User: What surface does this 93-residue minibinder cover on its target, the Pentacotripeptide-repeat region of PRORP domain-containing protein from Selaginella moellendorffii?

Target: MIAAYARFGHVTLAFESFREFVLQGGLADDVTFINLISACSHAGKLREAWDYFMLMRGEFAIDPVRQHYVCIVDLLSRSGRLVEAAELLKSMPFVPDVISWTNFLSACGAYSNLELASEALYQVSELEEECSAAYILLANIFASAGRLDDAERVRKEMADKGLKAVTESSFIWLRKQEQTERLT

Starting binder: SESKEDAYFGAGYAIERADNAKERAKDIDDDSDDNKKRKKAINKYADKAKKKAKKVIKDLDDADDDEDVIDKLYTKAFLAFNLVVLAMRELRR

Computed backbone of the complex, before any changes:
């Protein structure tokens, strides 16, 4: 019930289901709060997400897991609160993965925060040797902003590190192109 | 406003839980290097949380009913509470 409503962004129904679940003696756990906070994240409900997070830790004594923080970081990023999202990524008690920093990098591009986008690339490069996707993303963000010199600098840095621009998606596309040409 | 009251509550809650973490840290024996480091870390996180939360309260006192400002201050109260989470994780070590 709660998970289904969170997936479809029905925050009001999820809150009512949670209240009824607890009032009827149900035991809330970390998954319960993942679903509630995720519903708030999809609905853009900043204050509700934080209230559930504080309620979870302070009143239910449930230690946050990685996914609770990921939901909050994603909410802050989509809301354009990029300084706060970066602060949370750096201070949360879990090492952010490449996906978390890459999603943050993309949000920085959407809000034209080129300084935080560059910081996000640095963080990705510290976690993953094969980080060409993040370099390409930052170069495209600079190019879209009209910062062509910076875009070229980023591409040169990628090349200087020996990183290849070919991705799994590019490889799959190339195989399909070869198949089509052989049939004509 | 209701949103200001929520932000005041969040900041005050962070202070209260930070003080609780500091009280619980007094029960840690101070006779090993590891326990000295744990107590220092707990007090550091709790003191930073209180400083941030007290600043949020001061800024809320000066805030009009500007929802964007209040939401930013509420975000800062949440980030103060995250420092309390770090203090409490050190208590569990």

Reply: Mainly through helix 3, it covers a largely helical, hydrophobic patch including target W50, F53, M54, Y69 and L88, bordered by charged residues and the loop prolines P64 and P93. All structures and binding changes here are computed predictions, not measurements.

User: Call the best design so far the reference. Binder T75, in helix 3, rests against target W50 and E84. Does T75A increase binding, decrease it or leave it unchanged?

Reply: Predicted binding increases, and this mutant becomes the reference. Alanine keeps both contacts, and binder D68 gains a salt bridge to target R81. A smaller side chain may let the helix settle more comfortably.

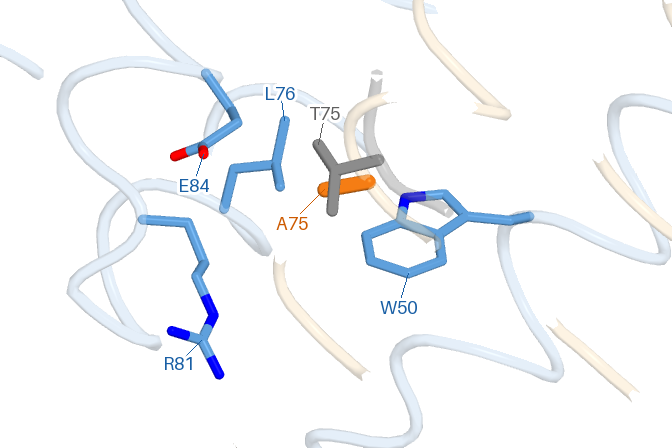
T75A beside target W50, L76, R81 and E84, with the old side chain gray, the new one orange and target residues blue. Throughout, dashed lines are the polar contacts of just the one model drawn; the text counts only contacts that most of the models share.

User: Binder Y13, in helix 1, touches target F8, M54, G58 and E59; binder K76 has no steady partner, and L79 meets target E84, E87 and L88. Is Y13S+K76R+L79I good or bad for binding?

Reply: Very bad, by prediction. No reliable binding arrangement emerges. Losing the tyrosine ring or reshaping the leucine could spoil packing, but their effects cannot be separated.

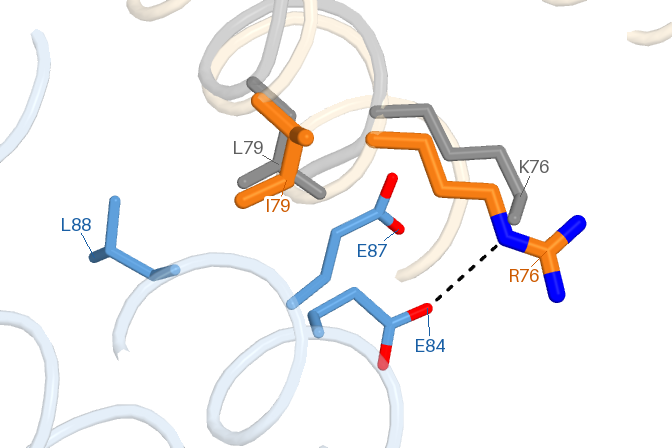
L79I and K76R near target E84, E87 and L88.

User: Binder V85, in helix 3, sits against target P64. Would V85I bind better or worse than the reference?

Reply: Far worse, as modelled. Isoleucine reaches target F53 as well as P64, so lost contacts here do not explain it. The extra bulk may fit poorly among its present neighbours.

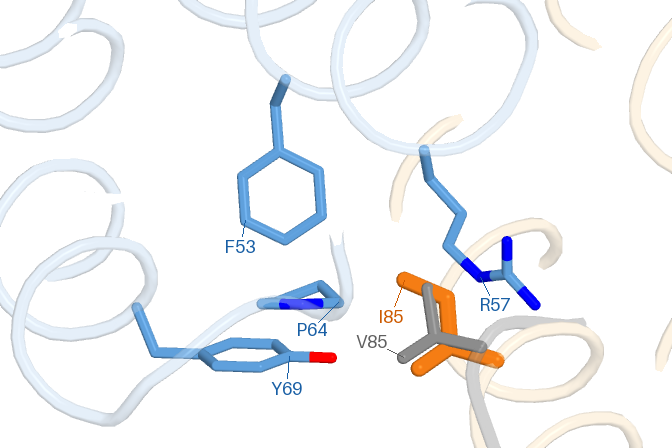
V85I with target F53, R57, P64 and Y69.

User: Binder K52, in helix 2, forms a salt bridge with target E87. Would K52R lose grip?

Reply: No, its predicted grip stays about the same. Arginine supplies the same charge and the same bridge, and the reference keeps lysine.

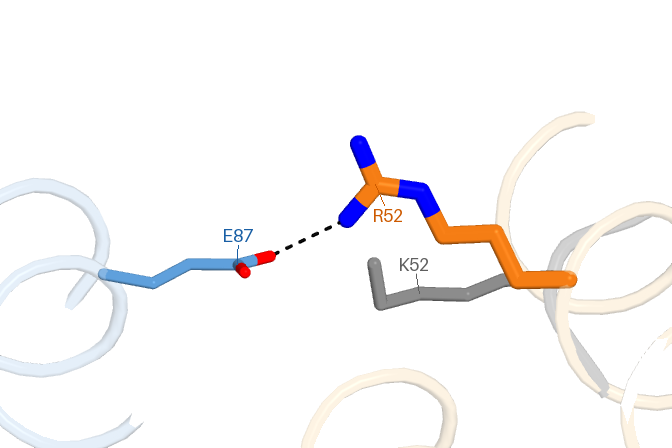
K52R beside target E87.

User: Binder L79 lies against target E84, E87 and L88. Which binds more strongly, L79S or the reference?

Reply: The reference, by a large predicted margin. The mutant cannot be placed confidently on the target. This lone substitution suggests that leucine provides nonpolar packing that small, polar serine cannot replace.

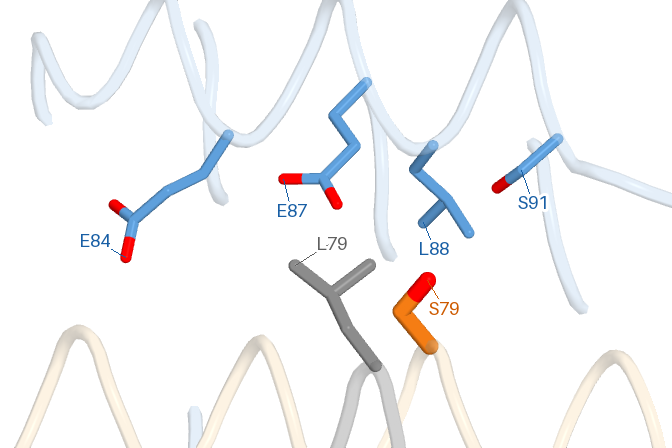
L79S with target E84, E87, L88 and S91.

User: Binder K72 grazes target R81 and E84, while Y74 lies on target R47, W50 and M54 and hydrogen-bonds to D51. Binder A75 and L79 together cover target W50, E84, E87 and L88. Does K72H+Y74K+A75G+L79A bind more tightly or more loosely?

Reply: Much more loosely, it is predicted, with no dependable pose. The set probably strips away packing surface, and glycine may destabilize the helix.

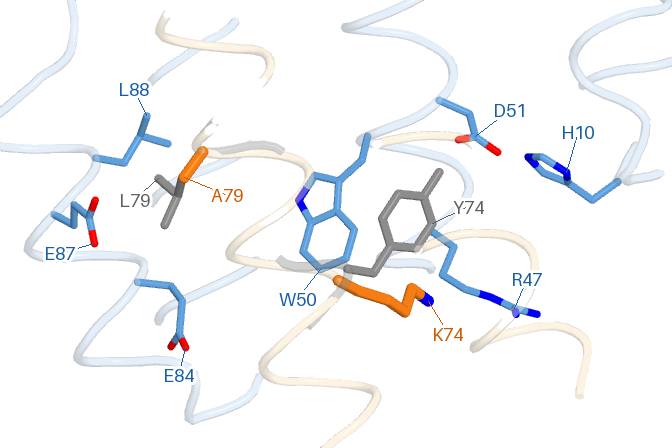
Y74K and L79A, overlaid on the earlier design's pose, near target R47, W50, E84 and L88.

User: In binder helix 1, F9 touches target R7, F8 and H10, E16 pairs with target R7, and R17 brushes target G58. Binder R92 pairs with target D63, near R57. How would you classify the effect of F9R+E16A+R17K+R92I?

Reply: As a large decrease in computed binding. Binder R9 touches only target R7, a like charge, while A16 and I92 have no steady partners. New salt bridges, from binder K17 to target E59 and binder R89 to target D63, apparently cannot compensate.

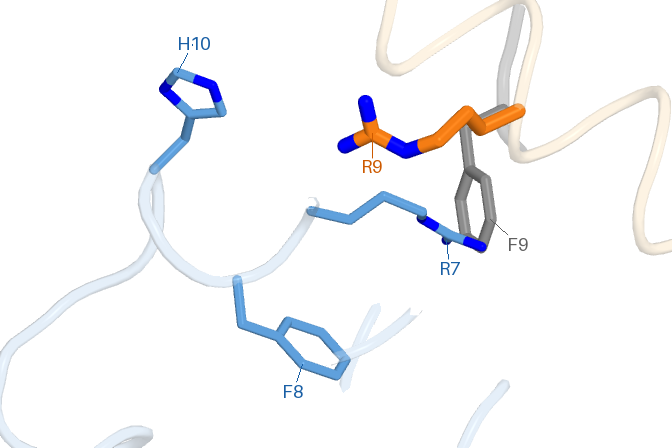
F9R near target R7, F8 and H10.

User: Binder K52 pairs with target E87, F81 contacts target F53, M54 and R57, L86 meets target P93, and M88 meets target R57. Good or bad for binding: K52H+F81Y+L86M+M88A?

Reply: Very bad in the prediction, which leaves the binder's placement uncertain. A hydroxyl facing the hydrophobic patch could be costly, but any of these substitutions may contribute.

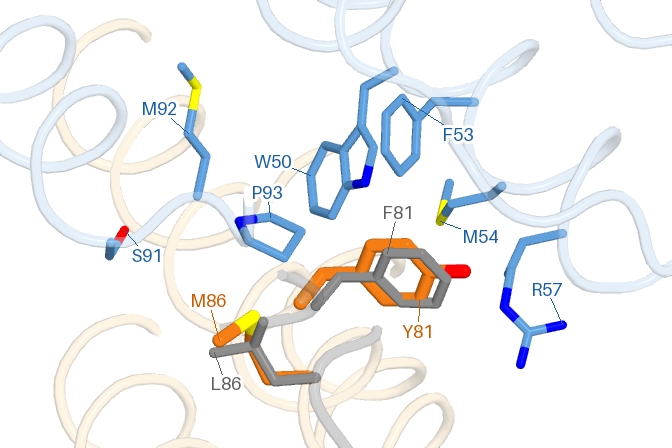
F81Y and L86M with target F53, M54, R57 and P93.

User: Binder A7 has no steady contact, K72 grazes target R81 and E84, and M88 rests on target R57. Binder N82 hydrogen-bonds to target Y69 and S91 and touches L88. Would A7L+K72Q+N82H+M88E bind better or worse?

Reply: Better, as predicted, making it the new reference. Binder H82 keeps asparagine's contacts and adds target M92, Q72 hydrogen-bonds to target R81 and E84, E88 forms a salt bridge with target R57, and L7 skims target W50.

Better polar matching plausibly outweighs the hydrogen bonds lost by binder Y13 and Y74, though no single substitution can take credit.

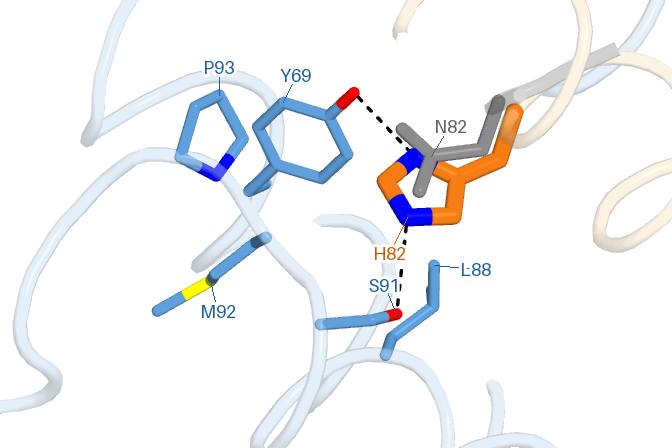
N82H among target Y69, L88, S91 and M92.

User: Binder K52 still pairs with target E87. Would K52R loosen the grip of this reference?

Reply: No, the expected grip is about the same. The bridge persists, so either positive side chain seems adequate. Lysine stays.

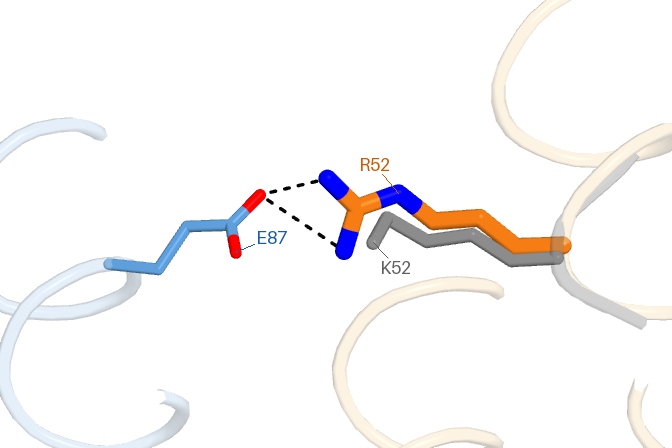
K52R next to target E87.

User: Binder E2 grazes target R7, A11 lacks a steady partner, and D68 pairs with target R81. How does E2K+A11V+D68F rank against the reference?

Reply: They look equivalent in predicted strength, so the reference stands. Binder K2 has no steady contact, V11 brushes target W50, and F68 leans on target R81. That packing, plus a new bridge from binder K76 to target E84, may offset the lost charge pair.

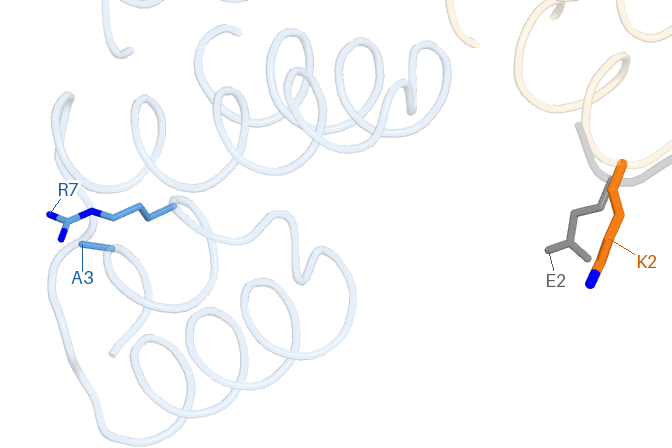
E2K near target A3 and R7.

User: Binder V56, in helix 2, has no steady target contact. Binder F81 touches target F53, M54 and R57, and V85 touches target R57 and P64. Is binding tighter or looser with V56I+F81M+V85I?

Reply: Tighter, by prediction, and all three substitutions carry forward. Binder M81 lies on target W50 and M54, I85 adds target F53, and I56 still has no partner.

V85I alone fares badly in the earlier background. Flexible methionine may free room near target F53 that phenylalanine occupies, although other differences prevent a firm conclusion.

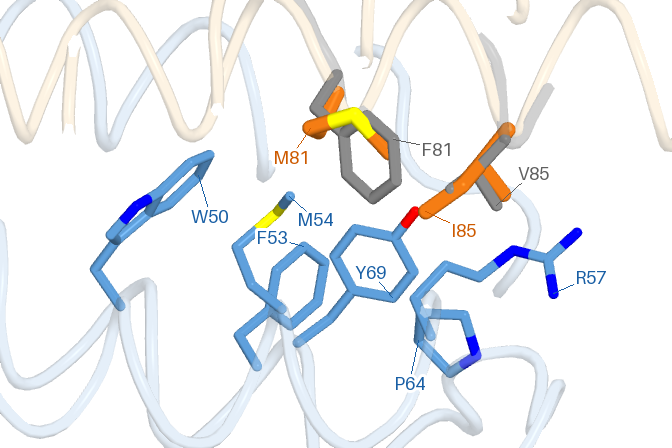
F81M and V85I with target W50, F53, M54, R57 and P64.

User: Binder F9 now lacks a steady contact, Y74 covers target L46, R47 and W50, A75 meets target R81 and E84, and R92 pairs with target D63. Is binding increased, decreased or unchanged by F9V+Y74S+A75P+R92K?

Reply: Sharply decreased, as computed. Binder S74 only grazes the tyrosine's partners, and P75 adds target L46 and L76, while binder D68 and Q72 lose their polar links to target R81. Binder K92 keeps its bridge and V9 stays unengaged. Losing the ring and distorting the helix with proline are plausible causes.

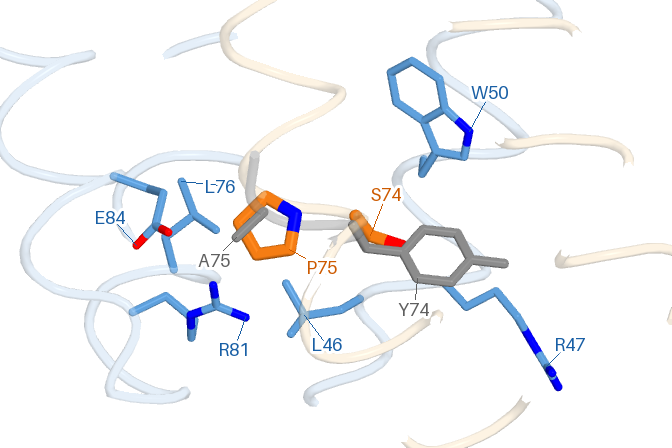
A75P and Y74S near target L46, R47, W50, L76 and R81.

User: Binder E2 and E5 have no steady partners, and I85 touches target F53, R57 and P64. Is E2L+E5A+I85Y good or bad for binding?

Reply: Neither, according to the prediction, so it is not kept. Binder L2 and A5 remain unengaged. Binder Y85 gives up target F53 but adds D63, Y69 and P93, suggesting that the ring finds room toward the target's loops.

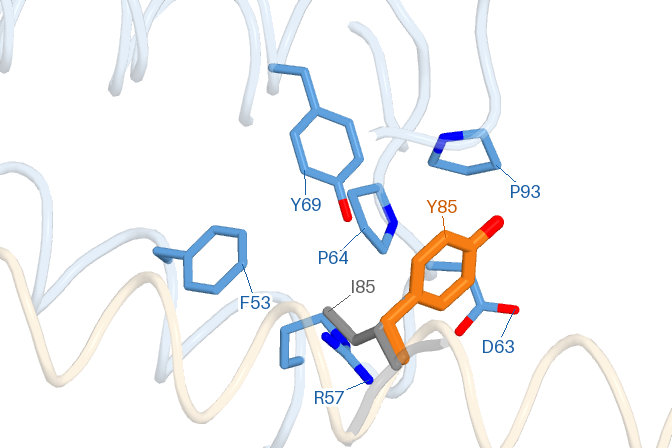
I85Y with target F53, D63, P64, Y69 and P93.

User: Binder Y74 covers target L46, R47 and W50, H82 hydrogen-bonds to target Y69 and S91, and I85 meets target F53, R57 and P64. Would Y74R+H82D+I85V bind better or worse?

Reply: Far worse, as modelled, and without a trustworthy pose. Valine works at binder position 85 in earlier references, so suspicion falls on the two new charges, which may be costly to bury.

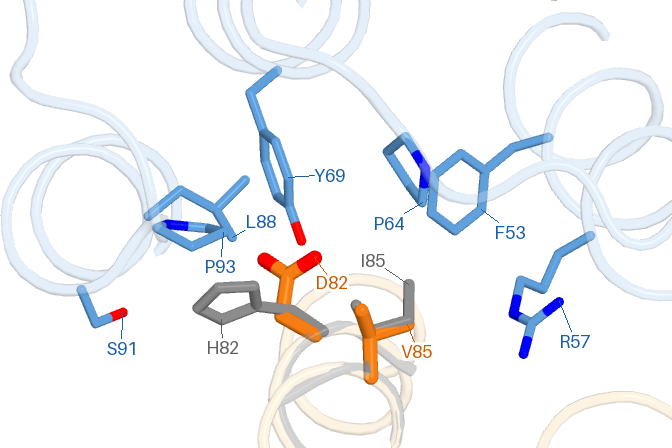
H82D and I85V, overlaid on the earlier design's pose, near target F53, P64, Y69 and S91.

User: Binder Y13, A77 and R89 touch target M54, W50 and P93, respectively. Would Y13I+A77T+R89M lose grip?

Reply: Yes, its predicted grip loosens. Those contacts all persist, and binder M89 adds target D63, so the contacts offer no clear explanation.

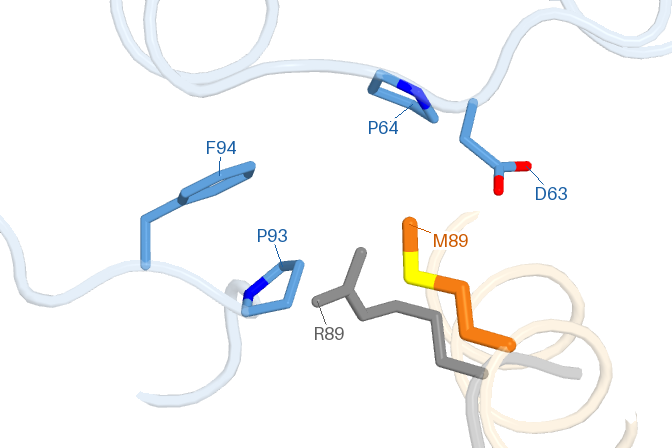
R89M beside target D63, P64, P93 and F94.

User: Binder E2 and E5 remain unengaged, while Y74 lies on target L46, R47 and W50. Which is stronger, E2R+E5Y+Y74L or the reference?

Reply: The reference is predicted to bind more strongly. Binder L74 keeps the same partners and Y5 finds none, but R2 approaches target R47, which loses its contacts with binder E67 and I70. Charge repulsion or the missing ring may unsettle this edge.

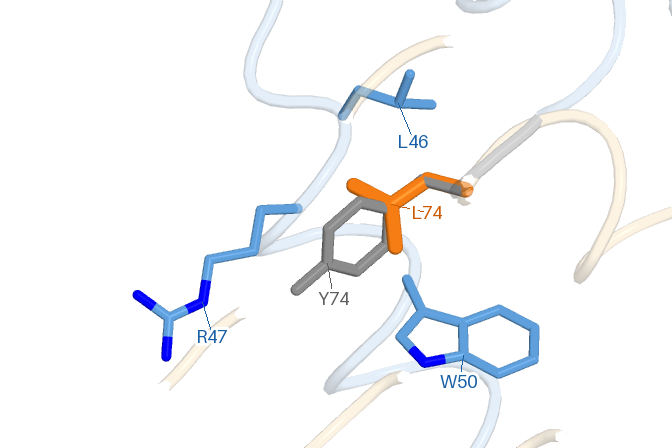
Y74L with target L46, R47 and W50.

User: Binder E2 has no steady target contact. Does E2F alone bind more tightly or more loosely?

Reply: Neither; it is expected to bind about as well, and is not kept. Phenylalanine also finds no partner, and binder S3 loses its hydrogen bond to target R47 at little apparent cost.

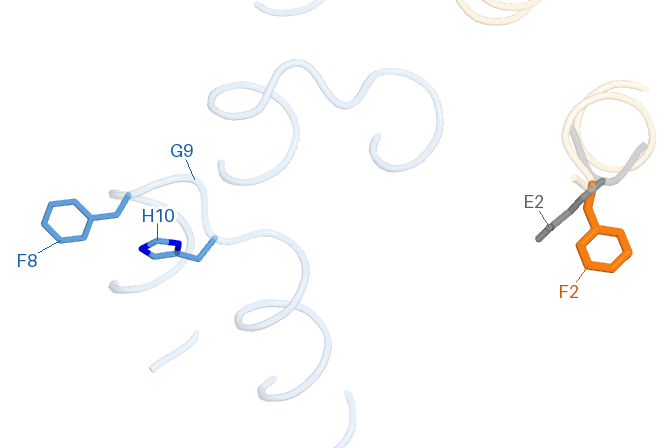
E2F with target F8, G9 and H10.

User: Which design is best overall, and what does this target want from a binder?

Reply: The best carries A7L+V56I+K72Q+T75A+F81M+N82H+V85I+M88E. It has a confidently modelled interface and is predicted to bind far better than the start.

Its sequence: SESKEDLYFGAGYAIERADNAKERAKDIDDDSDDNKKRKKAINKYADKAKKKAKKIIKDLDDADDDEDVIDQLYAKAFLAMHLVILAERELRR

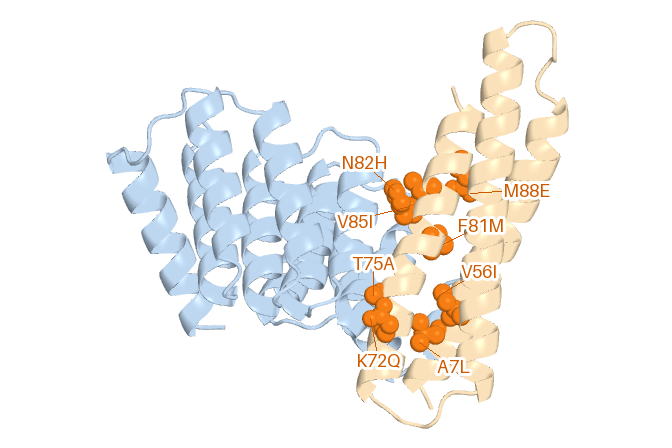
The whole final complex, with the target pale blue, the binder pale orange and side chains that differ from the start as orange spheres.

The predictions favor a nonpolar face on binder helix 3: aromatic Y74 against target L46, R47 and W50, small A75, and L79 against target L88. Single substitutions support the latter two choices. Binder F78, never varied, sits centrally against target W50 and F53. Flexible M81 with hydrophobic I85 suits the adjoining stretch, and these binder positions are best chosen together.

Around that core, they favor matched polar groups, though the evidence comes from combined substitutions: binder H82 for target Y69 and S91, Q72 for target R81 and E84, acidic E88 for target R57, and basic R92 for target D63. Binder position 52 accepts lysine or arginine, and position 2 tolerates several residues.

They disfavor serine at binder position 79, and isoleucine at 85 in the early background containing F81. More tentatively, they argue against replacing Y74, putting glycine or proline at 75, or placing aspartate at 82.